# A nanobody against an AttH domain-containing protein

The target is an AttH domain-containing protein, or possibly one domain of it: MQENGLPTQVSLKEDAYHYKYSLDGINDNLYTEWWYFNVYNEGRQFLVCYLLFDPGNLTGIGDAEVHAVVYDGMPLIGFTSTSVSNFTADYEKPNVTIGSNTLLALNDTTFVVNGSCYDIYQNIPIQWNLTYILDVGSWFGAPEPMLAGHRPDDWMQWLSYMTGANVHGTITIGGTTYDMSGRGYHDHNWGESL

The starting nanobody, numbered sequentially rather than by an antibody scheme, is: QVQLQESGGGLVQAGGSLRLSCAKSGRIPIIDAAGWFRQAPGKEREFVAAIKWRDGSTNYADSVKGRFTILRDKGMNTAYLQMNSLEPEDTAVYYCAAGLMGGEGEEFFVFWGQGTQVTVSS

The predicted pose of the binder on its target:
Amino acid sequence: MQENGLPTQVSLKEDAYHYKYSLDGINDNLYTEWWYFNVYNEGRQFLVCYLLFDPGNLTGIGDAEVHAVVYDGMPLIGFTSTSVSNFTADYEKPNVTIGSNTLLALNDTTFVVNGSCYDIYQNIPIQWNLTYILDVGSWFGAPEPMLAGHRPDDWMQWLSYMTGANVHGTITIGGTTYDMSGRGYHDHNWGESL
Amino acid sequence: QVQLQESGGGLVQAGGSLRLSCAKSGRIPIIDAAGWFRQAPGKEREFVAAIKWRDGSTNYADSVKGRFTILRDKGMNTAYLQMNSLEPEDTAVYYCAAGLMGGEGEEFFVFWGQGTQVTVSS
């Protein structure tokens, strides 16, 4: 990969949990980190985000969240959260558990993304069981500048481990299971700014 | 439950400027865009401007290009619309909206504010 002039592939450790390496005593209570996955298949899109806010619970309102969206006409917007006591996140590779929702790198090319939540308007159950296979390598983004009203100590990092992935698996909406094999993308942000 | 609240509207002379603000309350599960729309009396609501959260890309209606600028502040969950060189035809109720991650087009703006009146006198 490096010999063909393309950017170096991000390691599993670089795509792992960053919290303890990010603590500097300034705005640590604003810490947020998330892993984002999407997939598109014949006009249906699914996306999911595994998010940690204030994982050290410095504010008393820290939580771990899963956000999901299904687009196949009318969007379904899924959400669940749990206290920081019900999550784990690995510092050596992507391995995140939020309640019963999991994200795990099996190896350098393969991630498994599983979970469930309920649509916030009609309480329709949404489940996903997806395997992401690396196809197009990584990319690093720069932190976006804050445009107005923001303190100078805020920061956000951004990388994409899989700028393109072959995805296999299913989603289940209200008891009906759909094939969601298709093309996907995975990226990751962490920082002290919301 | 997510609510958006606009402020900064009012009466202004043609050629003048206003800055609208949109404050978010509540948790917005998966938002990748902030947008502004407007509705004049007897007309359909129309798109004004949008900005993507993570890549910063902007899109503007042709009628406001070069005069309006959309801004956001990630740390405060606030979006702004800077409106310069205002014309009487800009008179409308302006709505802020939040757009879902992964969506394209105006139908993916699913959280809406109550609106703020902008009146431009000649």

Every structure and binding outcome here is a computed prediction, and none comes from an assay.

## The three CDR loops

If the nanobody carries Pro29 to Ala, Gly102 to Glu and Phe111 to Val, is it predicted to lose grip on the target? Yes, its grip loosens relative to the starting design, which remains the incumbent. In CDR1, Pro29 rests against target His67, while Gly102 and Phe111 in CDR3 only graze the target. The candidate has no reliable pose, so the loss cannot be traced to one substitution.

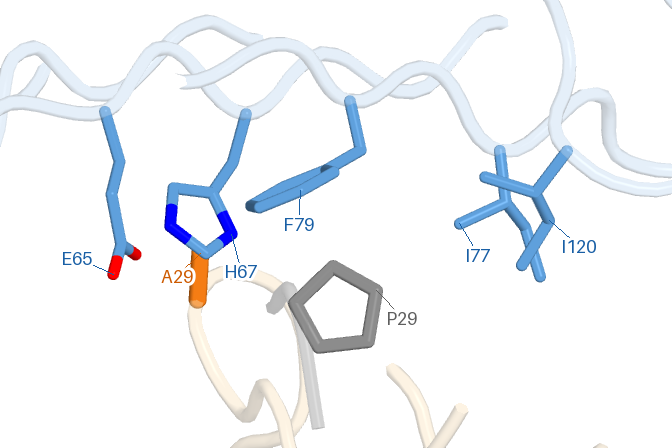
Pro29 to Ala, overlaid on the earlier pose near target Glu65, His67 and Ile77, with the old side chain gray, the new one orange and target residues blue. Here and below, any dashes link polar atoms that lie close in one sampled model; the description keeps to bonds found in a majority of the models.

How does a candidate with Arg54 to His and Gly102 to Ala compare with the incumbent? Its predicted binding is far weaker. In CDR2, Arg54 lies against target Trp158, forms a salt bridge with Asp187 and hydrogen-bonds to Asn189. Histidine is shorter and mostly uncharged, but without a dependable pose, the change at 102 is just as much a suspect.

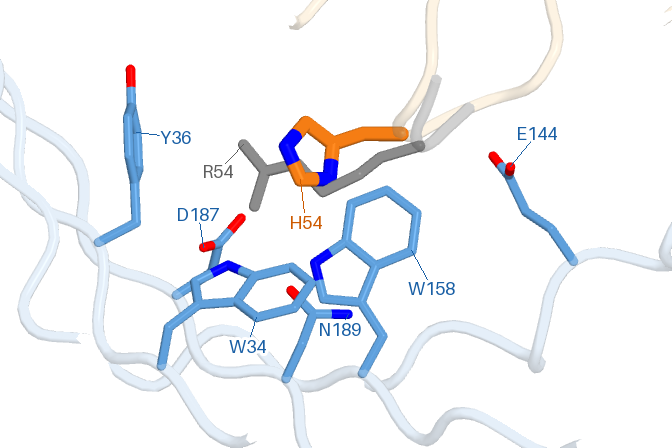
Arg54 to His, overlaid on the earlier pose near target Trp158, Asp187 and Asn189.

Would Trp53 to Arg with Met101 to Glu be preferred for engaging the target? No, the incumbent is predicted to bind better. Trp53 in CDR2 makes no lasting contact, but Met101 in CDR3 packs against target Tyr36 and hydrogen-bonds through its backbone to Tyr71. A charge may suit that aromatic site poorly, though the candidate's placement is too uncertain to tell.

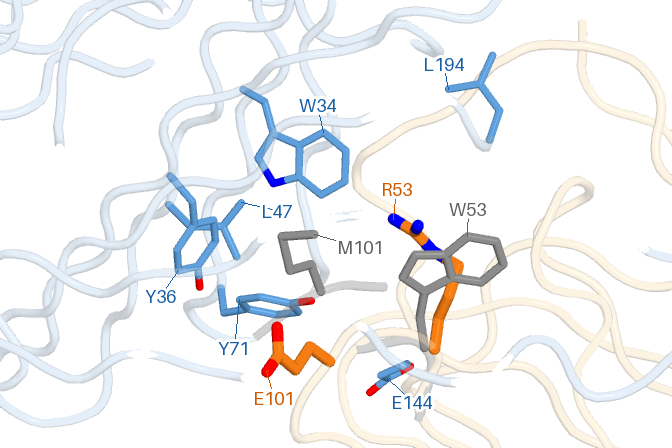
Met101 to Glu and Trp53 to Arg, overlaid on the earlier pose near target Trp34, Tyr36 and Tyr71.

What is the binding outcome of Met101 to Glu with Gly102 to Ile? A large predicted reduction, with no trustworthy pose. Besides putting a charge where methionine meets target Tyr36, this replaces a flexible glycine beside target Gln45 with a bulky, branched residue.

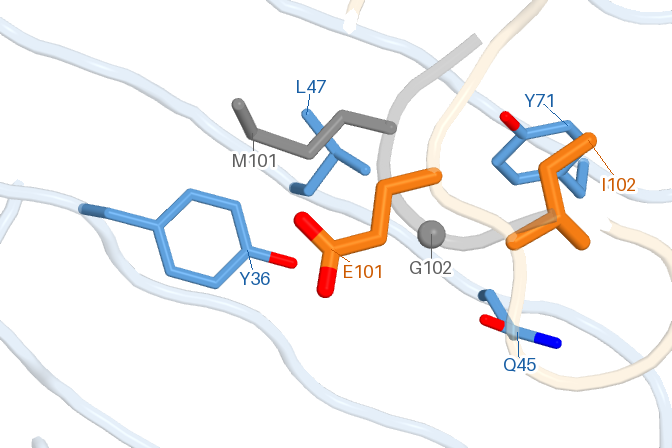
Met101 to Glu and Gly102 to Ile, overlaid on the earlier pose near target Tyr36, Gln45 and Tyr71.

Assuming it were built, would a candidate with Arg54 to Met and Gly102 to Leu beat the incumbent? Probably not; it is predicted to fall far short, and its pose is unresolved. Methionine cannot reproduce the salt bridge to target Asp187. Still, every candidate that replaces Gly102 has lost, which hints that the loop needs glycine's small size or flexibility.

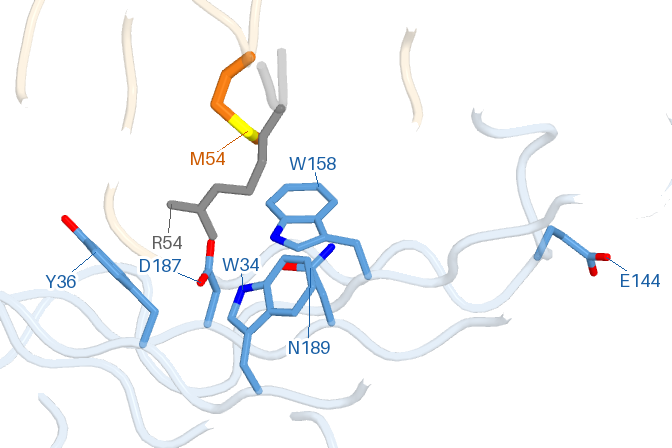
Arg54 to Met, near target Trp158, Asp187 and Asn189.

Does the nanobody hold on more tightly with Asp55 to Ser and Met101 to Leu? Seemingly not; its modelled grip loosens, and no clear pose emerges. Asp55 in CDR2 only brushes target Trp158. Leucine keeps position 101 hydrophobic, so methionine's unbranched shape may matter against target Tyr36, although the two substitutions cannot be separated.

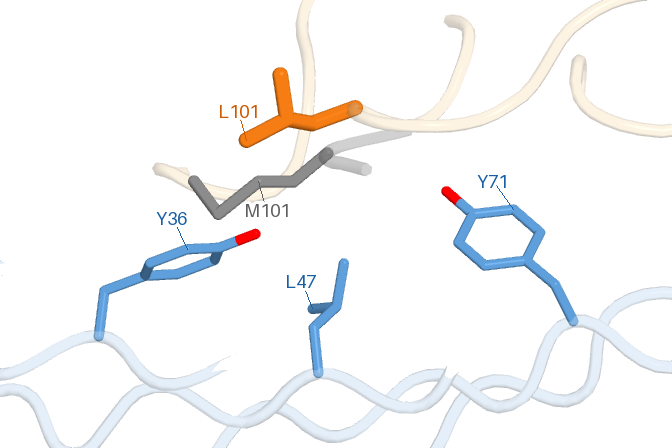
Met101 to Leu, near target Tyr36, Leu47 and Tyr71.

Would Leu100 to Lys with Phe111 to Gly cost the nanobody grip? Yes, the prediction is a looser hold, with no settled pose. Leu100 in CDR3 sits against target Tyr71, Pro75 and Ile77, a largely nonpolar patch that plausibly disfavors a charge. The candidate also loses the ring of Phe111, which skims target Ile77, Ile120 and Tyr121.

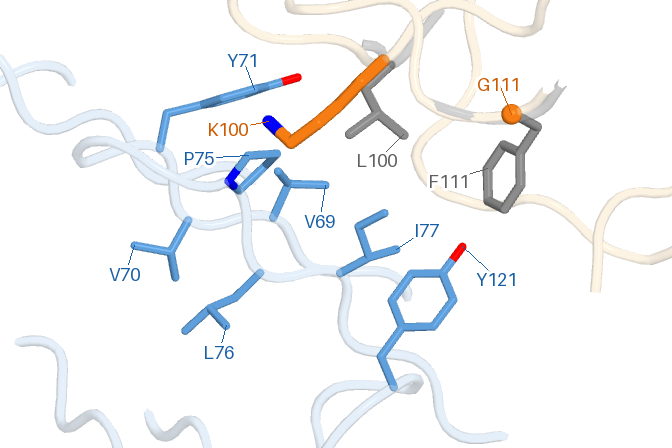
Leu100 to Lys and Phe111 to Gly, overlaid on the earlier pose near target Tyr71, Pro75, Ile77 and Tyr121.

## CDR1 and the strands around target His67

How does binding change with Ile28 to Asn and Ile30 to Leu, both in CDR1? It is predicted to be far tighter, and this candidate becomes the incumbent. Asn28 packs against target His67, which Ile28 only grazes. Leu30 keeps isoleucine's contacts with target Leu47, His67 and Val69 and adds Tyr36, Cys49 and Ala68. Leucine branches farther from the backbone, which may fit these strands better, though neither substitution is tried alone.

Elsewhere, the nanobody's Arg27 gains contact with target Leu51 and its Val110 a backbone hydrogen bond to target Tyr121, while its Arg54 loses the bond to target Asn189.

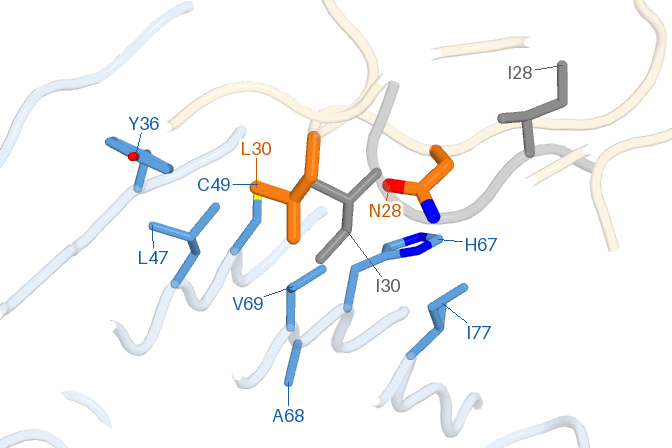
Ile30 to Leu and Ile28 to Asn, near target Tyr36, Leu47, Cys49, His67 and Val69.

Would a candidate with Pro29 to Ser and Leu100 to Ile be favored over this incumbent? No, the incumbent is predicted to bind far better. Pro29 now nestles among target Trp34, Cys49, Leu51 and His67, and serine keeps only Trp34. Leu100 packs against target Val69, Tyr71 and Ile77, whereas isoleucine merely skims Leu47, Val69 and Tyr71. New polar bonds, from Arg27 to target Asp63 and from Asn28 to target His67, apparently cannot repay the lost packing.

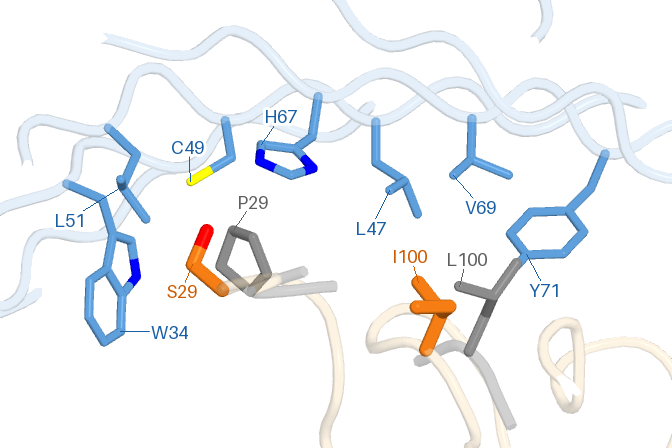
Pro29 to Ser and Leu100 to Ile, near target Trp34, Cys49, Leu51, Val69 and Tyr71.

What do Leu30 to Tyr and Phe111 to Tyr do to binding? They bring a large predicted reduction and leave the pose in doubt. Tyrosine may be too large for Leu30's site among target Leu47, Cys49 and Val69. The other substitution adds a hydroxyl to a ring that now rests on target Ile120, and could also contribute.

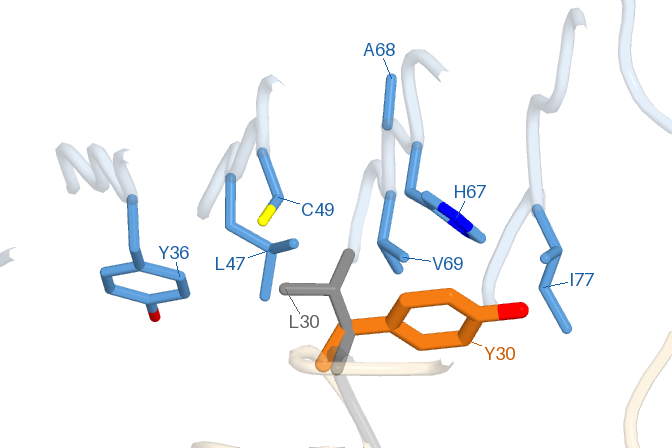
Leu30 to Tyr, near target Tyr36, Leu47, Cys49, His67 and Val69.

## CDR3 and its neighboring loops

If built, would a candidate with Gly99 to Lys and Val110 to Ile outdo the incumbent? Most likely yes; it is predicted to bind better and becomes the incumbent. Position 99 makes no stable target contact before or after. Ile110 packs against target Ile77 as valine does, but lacks the backbone bond to Tyr121, while the framework's Gln1 gains contact with target Ile120. A little more hydrophobic surface may help, but these contacts do not clearly explain the gain.

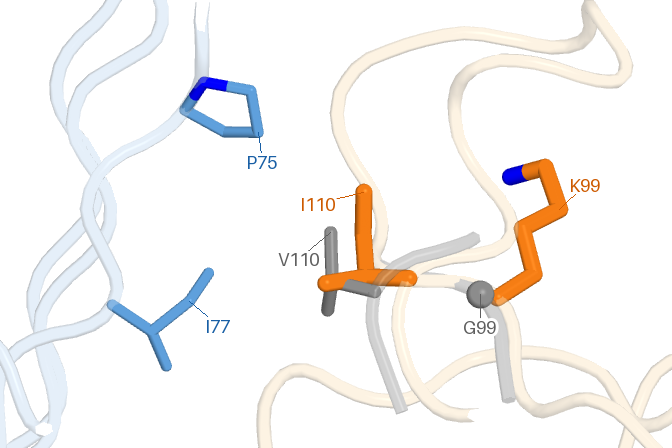
Val110 to Ile and Gly99 to Lys, near target Pro75 and Ile77.

Is the hold any tighter with Leu30 to Glu, Arg54 to Asn and Gly102 to His? Seemingly not; the predicted grip is far looser, and the candidate cannot be placed reliably. Glutamate brings a charge to Leu30's mostly hydrophobic site, and histidine replaces a glycine whose backbone now hydrogen-bonds to target Gln45. Arg54 seems a less likely cause, since it now only brushes target Trp34, Trp158 and Asn189.

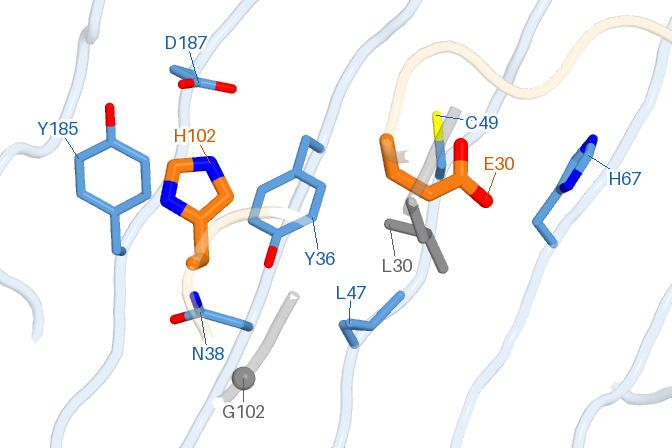
Leu30 to Glu and Gly102 to His, near target Tyr36, Leu47, Cys49 and His67.

With Asn28 to Ala, Arg54 to Tyr and Leu100 to Gly, would the nanobody lose grip? No, its predicted grip stays about the same, and the incumbent stands. Positions 28 and 54 lose their contacts, and Gly100 only grazes target Tyr71 where leucine packs against Val69. The nanobody's Gln1 and Phe111 gain contact with target Phe79 and Ile77, respectively, perhaps compensating. None of the three replaced side chains looks essential in this design.

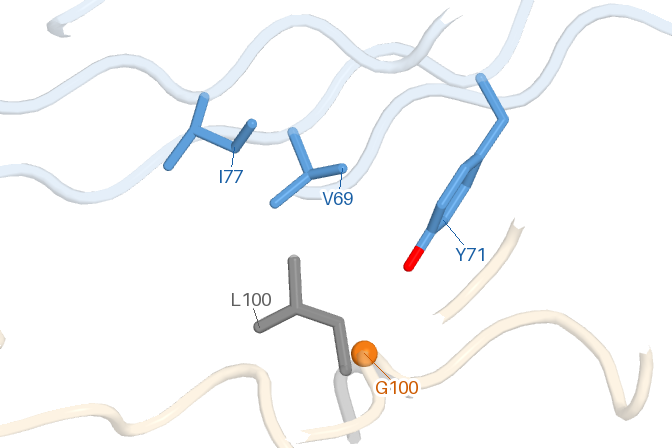
Leu100 to Gly, near target Val69, Tyr71 and Ile77.

How does a candidate with Leu100 to Val, Phe109 to Tyr and Ile110 to Met compare? It is predicted to bind more tightly and takes over as the incumbent. Val100 keeps target Val69 and adds Ile77, while position 109 still has no lasting contact. Met110 extends beyond target Ile77 to Pro75 and Leu76 and restores the backbone bond to Tyr121.

The nanobody's Glu107 and Phe108 also reach target Pro75, and its Phe111 meets target Ile77, although Met101 loses its bond to target Tyr71. Broader nonpolar packing plausibly explains the gain, but no single substitution can be credited.

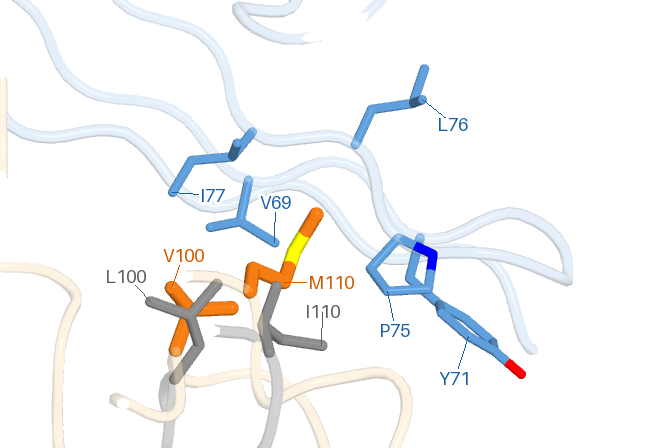
Ile110 to Met and Leu100 to Val, near target Val69, Pro75, Leu76 and Ile77.

Would Asn28 to Asp, Phe108 to Pro and Met110 to Leu be preferred? No, the incumbent is predicted to bind better. Asp28 adds a hydrogen bond to target His67, but Pro108 keeps only Tyr71 where phenylalanine also covers Pro75, and Leu110 trades target Leu76 for Tyr71. The nanobody's Leu30 and Met101 lose contact with target Val69 and Leu47, respectively, and the backbone bond to target Gln45 shifts from Gly102 to Gly103. Lost packing may outweigh the polar gains, which include a salt bridge from Arg27 to target Asp63.

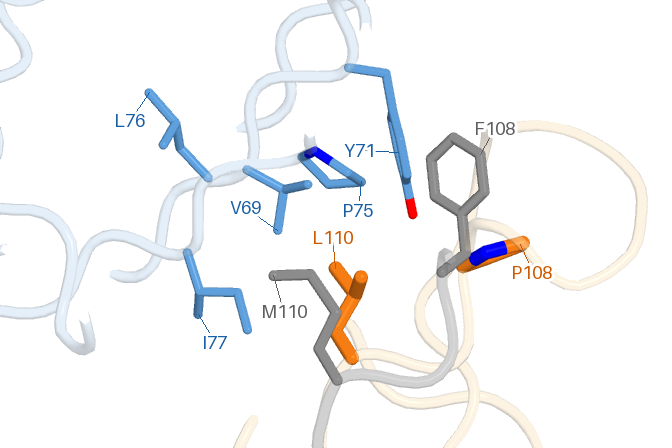
Met110 to Leu and Phe108 to Pro, near target Tyr71, Pro75, Leu76 and Ile77.

## The whole interface

The best design carries Ile28 to Asn, Ile30 to Leu, Gly99 to Lys, Leu100 to Val, Phe109 to Tyr and Val110 to Met. It is predicted to bind far better than the starting nanobody, with a confidently modelled interface.

Its sequence is: QVQLQESGGGLVQAGGSLRLSCAKSGRNPLIDAAGWFRQAPGKEREFVAAIKWRDGSTNYADSVKGRFTILRDKGMNTAYLQMNSLEPEDTAVYYCAAKVMGGEGEEFYMFWGQGTQVTVSS

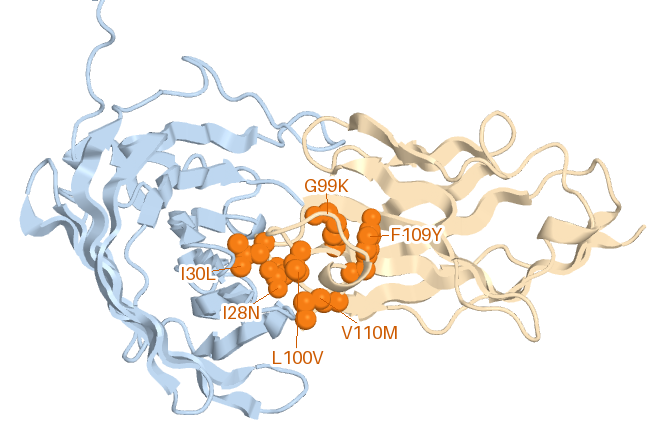
The final complex, with the target pale blue, the nanobody pale orange and side chains that differ from the start as orange spheres.

What does this target want from a binder? The predictions favor nonpolar side chains fitted to two neighboring patches. In CDR1, Pro29 and Leu30 cover the strands around target Trp34, Leu47, Cys49, His67 and Val69, flanked by a salt bridge from Arg27 to target Glu65. In CDR3, Val100, Phe108, Met110 and Phe111 cover the region of target Tyr71, Pro75, Leu76, Ile77 and Ile120. Met101 lies against target Tyr36 and Leu47, and Gly102 offers its backbone to target Gln45. Positions 28 and 54 appear more forgiving.

The predictions disfavor a charge at nanobody positions 30, 100 or 101, a large ring at 30, replacing Pro29, Met101, Gly102 or Phe111, and trading packing for extra polar bonds. Because every candidate combines substitutions, each of these preferences remains an inference.